# Reading a Binding Interface One Substitution at a Time: A DUF4879 Domain-Containing Protein

The target is a DUF4879 domain-containing protein from Treponema lecithinolyticum, and the chain shown may be only one domain of it.

Target sequence: MYGDAKPLTKVFIVGVISSEHPQWEIISGNMTQTKYHHGGDEMYIQTAEIGYGGKGTARLNGSLLELKQDPVSIVDNRNIIIGYYKIWNACGKQHGHFQYENQSIITPFYSYSVSLNII

Starting binder sequence: MSSLAYRLNDDGNMLLFVQELPEEILLQALFFGKRGSLRSFRARVPNDGDSLEEVAERFAERAEKYRRAA

Predicted starting complex, target first:
Amino acid sequence: MYGDAKPLTKVFIVGVISSEHPQWEIISGNMTQTKYHHGGDEMYIQTAEIGYGGKGTARLNGSLLELKQDPVSIVDNRNIIIGYYKIWNACGKQHGHFQYENQSIITPFYSYSVSLNII
Amino acid sequence: MSSLAYRLNDDGNMLLFVQELPEEILLQALFFGKRGSLRSFRARVPNDGDSLEEVAERFAERAEKYRRAA
């Protein structure tokens, strides 16, 4: 429930995996581009967010991506939801510019974004 | 989140999430199955005070067996 919900304060990219690179490539906080090439029939981008945001908007080369599965909650040591992991479905898409943004649904209602060039 | 929120297994093909609660540890692995589709494997295990590294290693072994069968 949302009784002690915290506002969204951060979004970030966790990793990328694809048919052409079937090991997860972990994305560190300062990376603006993947180290490895990605592509093929399937590609997925894992994001994370801290706090409560909306559904979020993920795009690859401007095209909207859908979630692959329901978000997985991140919990604190009291089992209170403090964020989510989300997997974005980029299957059948070309490598390129990935963008994710979300806006807090708890005051203050700030927006946060992150991007990555997937090569 | 700052220490063992997520990591790769040794082969790099599985992304492992580890979340410690007082009485249990929540675990998830994400990987391509043998047909090339993204799969997940989840577990909840008792928190018996073992190190999270040991718990994650045992979970990774379970997840690898599942991955080979998937």

The structures and binding effects described here all came from computation; none was measured.

## 1. L15S and F32A

The first variant combined two substitutions, L15S and F32A. Binding to the target was what was assessed, and this variant was predicted to bind far less strongly than the best design so far, which was still the starting design.

In that design, the binder's Leu15, on its second strand, packed against the target's Val14 and Trp24. The binder's Phe32, on the third strand, filled a site lined by the target's Ile17, Ser18, Pro22, Glu42 and Tyr44. With both changed, the model gave no pose reliable enough to read contacts from. A likely reason is the loss of hydrophobic bulk at two packed positions, though the pair cannot show which loss mattered more. Neither substitution was kept.

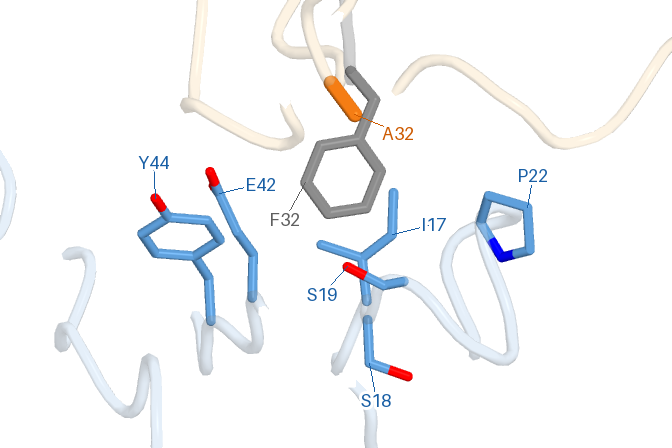
F32A laid onto the earlier design's pose, with the old side chain in gray, the new one in orange and the target's Ile17, Ser18, Ser19, Pro22, Glu42 and Tyr44 in blue. These views use one predicted model apiece and draw its polar contacts as dashes; the discussion ignores those that don't recur across predictions.

## 2. Q28H

This variant carried a single substitution, Q28H. I'd call it a predicted winner for binding the target, better than the starting design, and it became the best design so far.

Residue 28 sits on the binder's third strand, at the margin of the interface. Gln28 made only light contact with the target's Gln69 and Val72, and His28 did the same. The one listed gain lay elsewhere: the backbone of the binder's Asp11 formed a hydrogen bond to the target's Gln23. That bond may have contributed, but the contacts at position 28 itself do not explain the improvement.

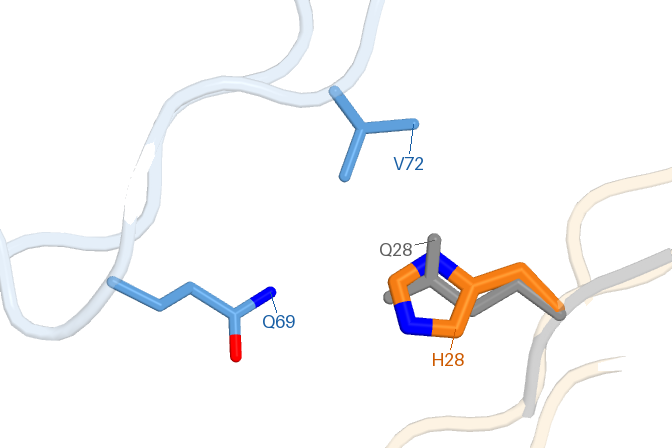
Q28H beside the target's Gln69 and Val72.

## 3. G12Y and R42H

Two substitutions came together here, G12Y and R42H. All told, the variant was predicted to bind the target far more weakly, so the best design so far stayed as it was.

The binder's Gly12 lies in a loop, where its backbone hydrogen-bonded with the backbone of the target's Trp24. Arg42, on the fourth strand, only grazed the target's Gln69 and Val72. Once both were replaced, no trustworthy pose emerged, so the new contacts are unknown. Tyrosine is far bulkier than glycine and may not have fitted in a loop held so near the target. That remains an inference, because R42H was changed at the same time.

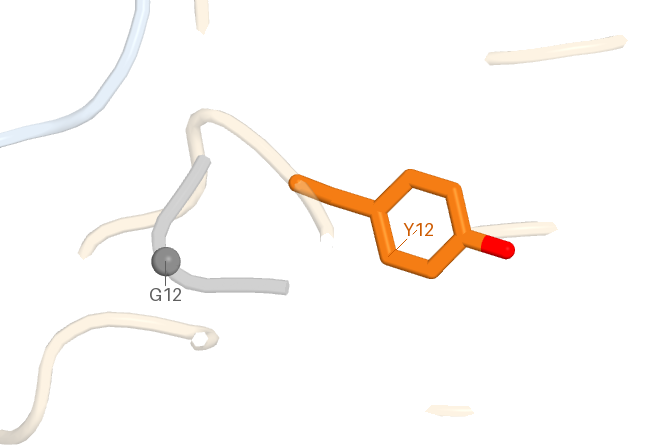
G12Y laid onto the earlier design's pose, with no target residue close enough to be drawn.

## 4. F32L

Here F32L was tried by itself. Predicted affinity afterward stood about level with that of the best design so far, and the substitution was not carried forward.

The binder's Phe32 had packed against the target's Ile17, Ser18, Ser19, Pro22, Glu42 and Tyr44. Leu32 kept Ile17, Pro22 and Tyr44 but gave up the rest. Other contacts shifted too. The binder's Tyr6 exchanged the target's Phe12 for Ile26, its Leu15 lost Val14 and Gln46, and its own Pro22 gained the target's Asn77. Leucine is smaller than phenylalanine but still hydrophobic, which probably helped it hold the core of this site.

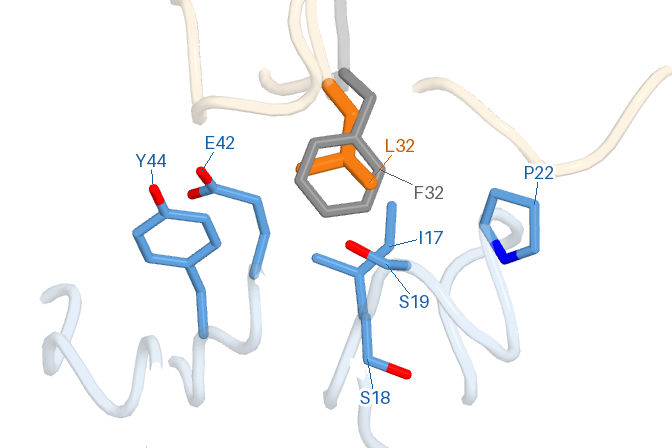
F32L beside the target's Ile17, Ser18, Ser19, Pro22, Glu42 and Tyr44.

## 5. L30S

The next variant contained one substitution, L30S. As a result, predicted affinity toward the target was lost, and the best design so far was retained.

Residue 30 is on the binder's third strand, and its backbone hydrogen-bonded to the target's Trp24. That bond survived the change, and Ser30 even packed against Trp24. The losses appeared elsewhere: the binder's Tyr6 moved from the target's Phe12 to Ile26, Asp11 lost its backbone hydrogen bond to Gln23, and Leu15 lost Gln46. Serine is small and polar, so it may have supported the surrounding hydrophobic packing less well than leucine did.

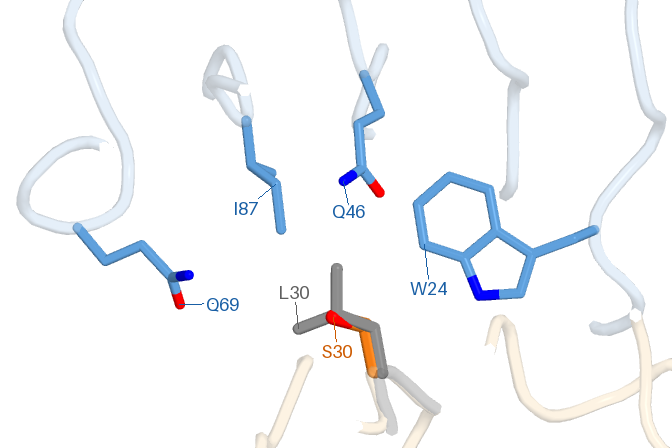
L30S beside the target's Trp24, Gln46, Gln69 and Ile87.

## 6. A5S and S37R

This variant joined A5S to S37R. When its binding to the target was assessed, it was predicted to bind more strongly than the best design so far. Both substitutions were kept.

Residue 5 lies on the binder's first strand, where alanine and then serine made slight contact with the target's Tyr85. Residue 37 lies on the fourth strand, near the target's Glu42. Ser37 had only brushed that residue, and Arg37 still touched it lightly in this model. Arginine is positively charged and glutamate negatively charged, so attraction between them is a plausible source of the gain. As the two substitutions were never separated, neither can claim the credit.

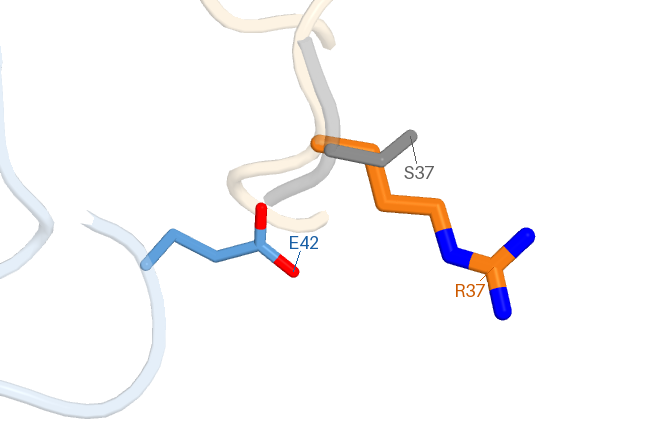
S37R beside the target's Glu42.

## 7. M14R and F32L

M14R and F32L were combined in this variant. I'd call the pair a predicted loser for binding the target, and the best design so far did not change.

The binder's Met14, in a loop, touched the target's Trp24 only lightly, and Arg14 did no more. At position 32, leucine again kept the target's Ile17, Pro22 and Tyr44 while losing Ser18 and Glu42. The binder's Tyr6 lost Phe12, and its Leu15 lost Val14 and Gln46, while His28 gained Tyr85. F32L alone had come out about level in an earlier background, so the charged Arg14 may have added a cost. The change of background keeps that uncertain.

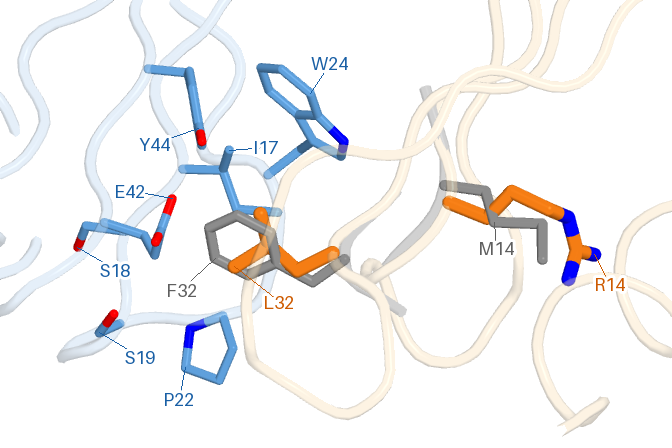
F32L and M14R beside the target's Ile17, Ser18, Ser19, Pro22, Trp24, Glu42 and Tyr44.

## 8. L4A

A single substitution, L4A, made up this variant. All told, it was predicted to bind the target more strongly, and it became part of the best design so far.

Leu4, on the binder's first strand, had packed against the target's Phe12, Ile74 and Tyr85. Ala4 lost Phe12 and made only faint contact with Ile74 and Tyr85. Fewer contacts would ordinarily suggest weaker binding, so the listed contacts do not explain this result. What it does teach is that a hydrophobic side chain touching the target is not necessarily one the prediction favors.

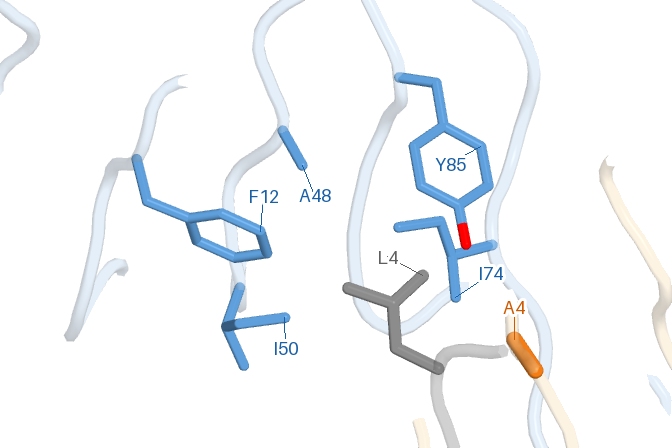
L4A beside the target's Phe12, Ala48, Ile50, Ile74 and Tyr85.

## 9. F17I and L30S

In this variant F17I accompanied L30S. Predicted affinity stood about level with that of the best design so far, and neither substitution was adopted.

The binder's Phe17, on the second strand, had packed against the target's Gln46 and Tyr85. Ile17 kept Tyr85 and exchanged Gln46 for Val72. Ser30 kept the backbone hydrogen bond to the target's Trp24 but lost Leu30's packing there. Elsewhere, the binder's Leu21 gained Val75 and His28 gained Val72, while Leu15 lost Val14 and Gln46. Isoleucine is hydrophobic, like phenylalanine, which may be why position 17 tolerated it.

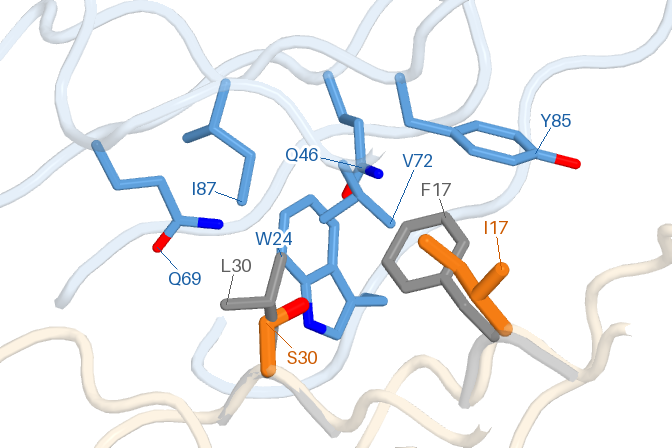
L30S and F17I beside the target's Trp24, Gln46, Gln69, Val72, Tyr85 and Ile87.

## 10. M14I and S40P

The substitutions in this variant were M14I and S40P. As a result, predicted affinity toward the target was lost by a large margin, and the best design so far stood.

Neither original residue was a major contact. The binder's Met14, in its loop, lightly touched the target's Trp24, and Ser40, on the fourth strand, lightly touched Gln69. The changed design yielded no dependable pose. Proline generally fits poorly within a strand, so S40P may have disturbed the binder's own fold, but M14I was present too and the two effects cannot be divided.

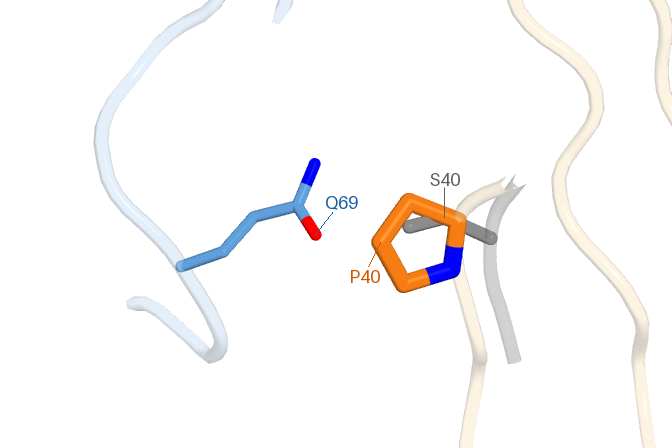
S40P laid onto the earlier design's pose, beside the target's Gln69.

## 11. F32Y

Position 32 was changed again, this time by F32Y alone. Assessed for binding to the target, the variant was predicted to bind far less strongly than the best design so far, and it was set aside.

Phe32 was packed among the target's Ile17, Ser18, Pro22, Glu42 and Tyr44. No believable pose came back for Tyr32, so its contacts cannot be described. Tyrosine keeps the aromatic ring but adds a polar hydroxyl, and the site may have had no suitable room for it. The smaller, wholly hydrophobic leucine had fared much better here.

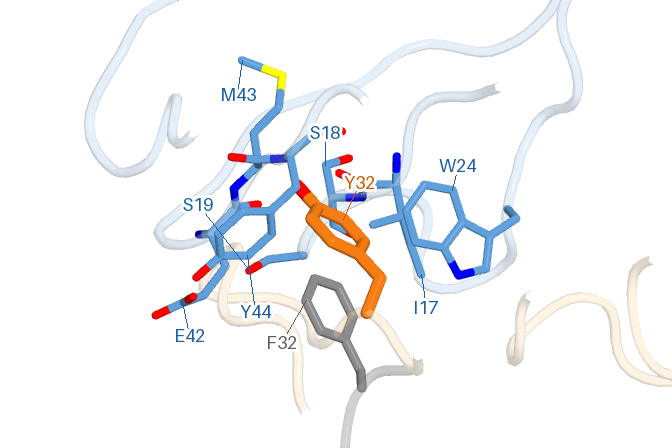
F32Y laid onto the earlier design's pose, beside the target's Ile17, Ser18, Ser19, Trp24, Glu42, Met43 and Tyr44.

## 12. L30S

L30S returned alone, now in the updated background. I'd call it a clear predicted loser for binding the target, far below the best design so far, which was left unchanged.

Ser30 kept both the backbone hydrogen bond to the target's Trp24 and the packing against it. The binder's Tyr6 lost Phe12, while Leu21 gained Val75 and His28 gained Val72. These modest shifts do not account for so large a drop. The comparison with F17I plus L30S, made in the same background, is more informative: that pair came out about level, which suggests that Ile17 offset much of the cost of Ser30.

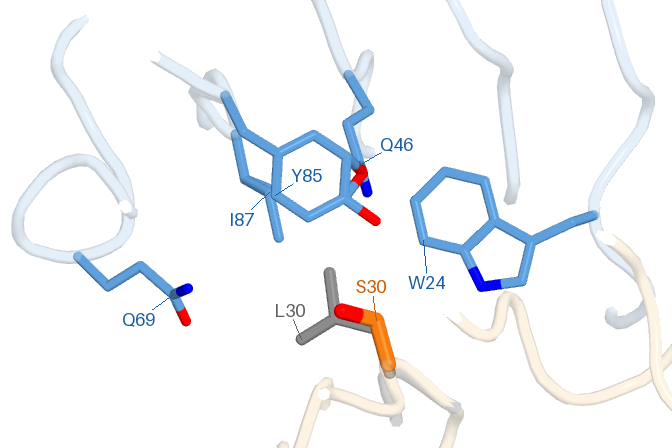
L30S beside the target's Trp24, Gln46, Gln69, Tyr85 and Ile87.

## 13. G12P

This variant changed the binder's loop glycine through G12P alone. All told, it was predicted to bind the target far more weakly, and Gly12 stayed in the best design so far.

Gly12 contributed through its backbone, which hydrogen-bonded with the backbone of the target's Trp24. With proline in place, the model offered no pose worth trusting. Glycine is the most flexible residue and proline the most rigid, so the loop may no longer have been able to take the shape that this contact required.

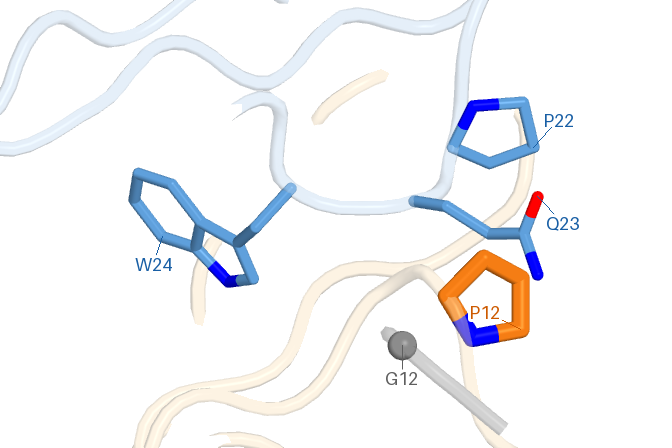
G12P laid onto the earlier design's pose, beside the target's Pro22, Gln23 and Trp24.

## 14. S3T

The one substitution here was S3T. Predicted affinity stood about level with that of the best design so far, and serine was retained.

Residue 3 sits in a loop near the start of the binder. The side chain of Ser3 hydrogen-bonded to the backbone of the target's Val75, and Thr3 made the same bond. Both residues carry a hydroxyl group, which likely explains why the exchange made so little difference.

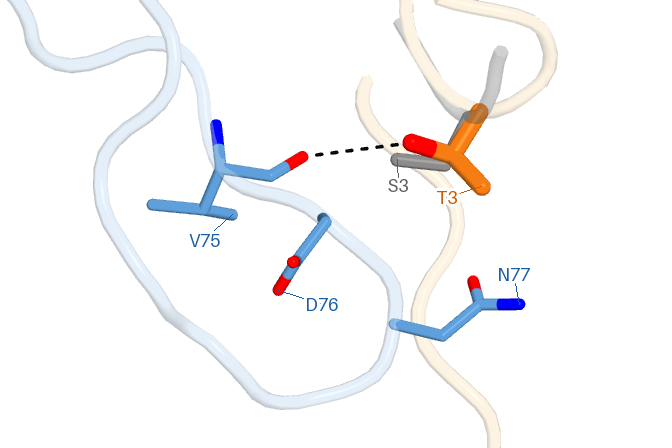
S3T beside the target's Val75, Asp76 and Asn77.

## 15. S3D and S5E

S3D and S5E were introduced together. As a result, predicted affinity toward the target was lost heavily, and both serines remained in the best design so far.

Ser3 had hydrogen-bonded through its side chain to the backbone of the target's Val75, while Ser5, on the first strand, had lightly touched Tyr85. The pose for the double variant was too uncertain to interpret. Both substitutions replaced a neutral side chain with a negatively charged one, and that added charge may have been unwelcome along this edge. Which of the two did more harm is unknown.

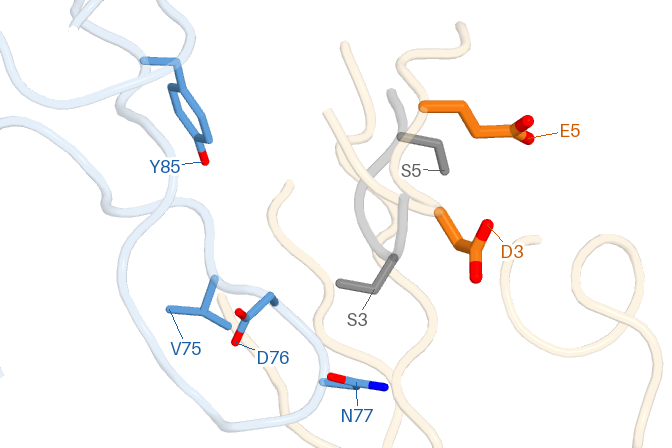
S3D and S5E beside the target's Val75, Asp76, Asn77 and Tyr85.

## 16. F17Y and P22A

This variant paired F17Y with P22A. On assessment of its binding to the target, it was predicted to bind far less strongly than the best design so far, and neither substitution was kept.

Tyr17 preserved Phe17's packing against the target's Gln46 and Tyr85 and added a hydrogen bond to Gln46. The binder's Pro22, in a loop, had packed against the target's Asn77, whereas Ala22 only skimmed it. The weaker contact at Asn77 may have cost something, but it hardly explains a drop of this size, and the two substitutions were not tested apart. An added hydrogen bond did not guarantee a better prediction.

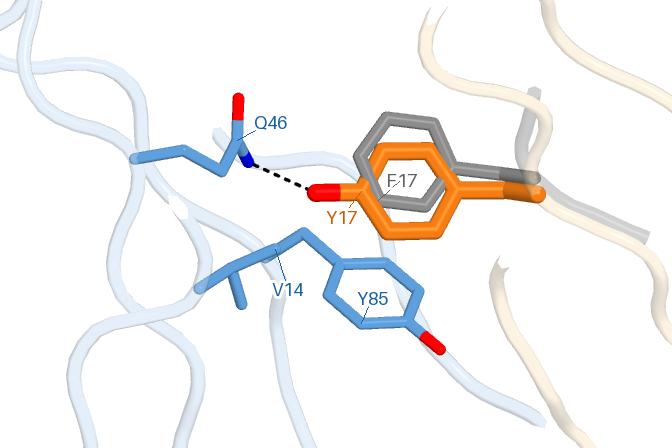
F17Y beside the target's Val14, Gln46 and Tyr85.

## 17. M14L and F17E

M14L and F17E made up the next variant. I'd call the combination a predicted loser for binding the target, and the best design so far was unaltered.

Leu14 touched the target's Trp24 as lightly as Met14 had. Glu17 hydrogen-bonded to the target's Gln46 and still packed against Tyr85, but lost the packing against Gln46. Elsewhere, the binder's Asn13 gained a hydrogen bond to Gln23, Leu21 gained Val75 and Leu30 gained Ile87, while Leu8 lost Trp24 and Leu15 lost Gln46. A charged glutamate is probably a poor replacement for a hydrophobic ring here, though M14L may also have played a part.

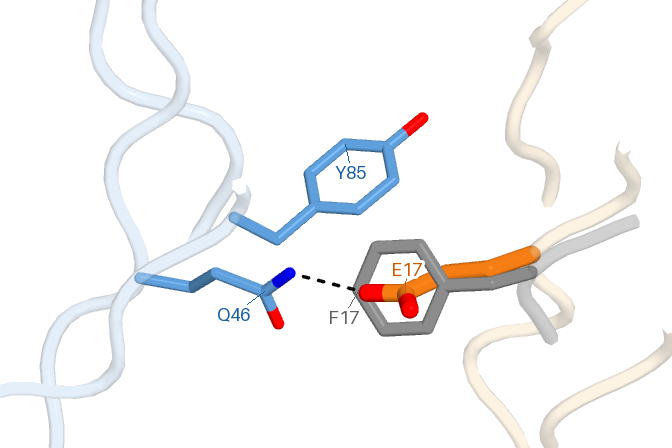
F17E beside the target's Gln46 and Tyr85.

## 18. L8V and G12Y

Here L8V was joined with G12Y. All told, the variant was predicted to bind the target far more weakly, and the best design so far held.

The binder's Leu8, on the first strand, packed against the target's Trp24 and Ile26, and Gly12 shared its backbone hydrogen bond with Trp24. No pose could be relied on after the changes. Valine is hydrophobic but smaller than leucine, while tyrosine is much larger than glycine. The bulk at position 12 is the likelier problem, but this variant does not prove it.

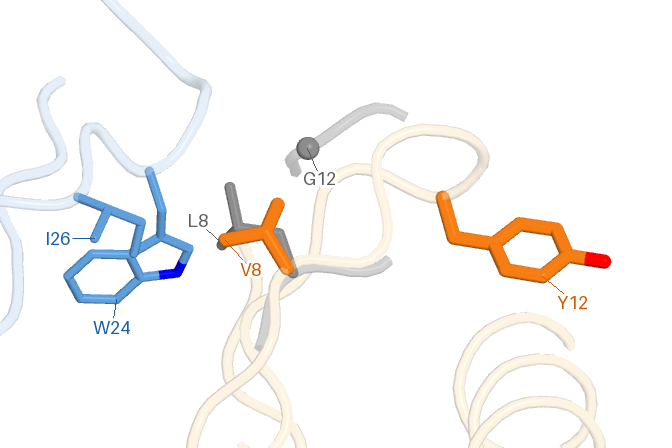
L8V and G12Y beside the target's Trp24 and Ile26.

## 19. L8W

This variant tested L8W alone. Predicted affinity stood far below that of the best design so far, and leucine was kept.

Leu8 had packed against the target's Trp24 and Ile26. With Trp8, the model again settled on no credible pose. Tryptophan is hydrophobic but much larger than leucine, so it may simply have been too big for the space.

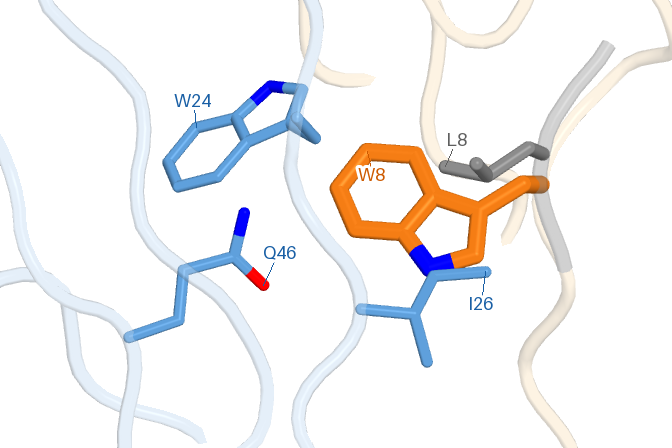
L8W beside the target's Trp24, Ile26 and Gln46.

## The final design

The overall best was the design reached with L4A. It carried Q28H, A5S, S37R and L4A, and was predicted to bind far more strongly than the starting design. In its final model, Arg37 formed a salt bridge with the target's Glu42.

Final binder sequence: MSSASYRLNDDGNMLLFVQELPEEILLHALFFGKRGRLRSFRARVPNDGDSLEEVAERFAERAEKYRRAA

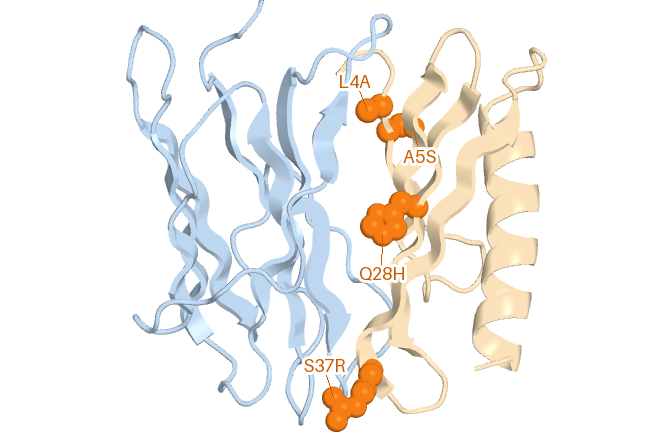
The whole final complex, with the target in pale blue, the binder in pale orange and the side chains that differ from the start as orange spheres.

## What this target wants from a binder

The predictions favor a hydrophobic side chain at binder position 32, facing the target's Ile17, Pro22 and Tyr44. Phenylalanine served best, leucine alone was about level, and tyrosine was far worse. Position 8, against Trp24 and Ile26, favored leucine over the much larger tryptophan; valine remains unresolved because it was tried only alongside G12Y.

Position 30 favored leucine over serine, although F17I appeared to soften that loss. Position 17, beside Tyr85, seems to want a hydrophobic residue: isoleucine was tolerated in combination, while the variants with tyrosine or glutamate fared worse, each with a second substitution present.

Glycine is the safest choice at position 12, where its backbone meets that of Trp24. Proline alone was heavily disfavored, and both variants with tyrosine failed to give a reliable pose. Position 3 wants a small side chain with a hydroxyl, serine or threonine, to reach the backbone of Val75. Negative charge at positions 3 and 5 together is best avoided.

Arginine at position 37 is a sensible partner for Glu42, and histidine at 28 and alanine at 4 were also favored, even though their contacts do not show why. The broader lesson is to protect the hydrophobic core and the backbone contacts, to match size as well as polarity, and not to judge a substitution by its number of contacts alone.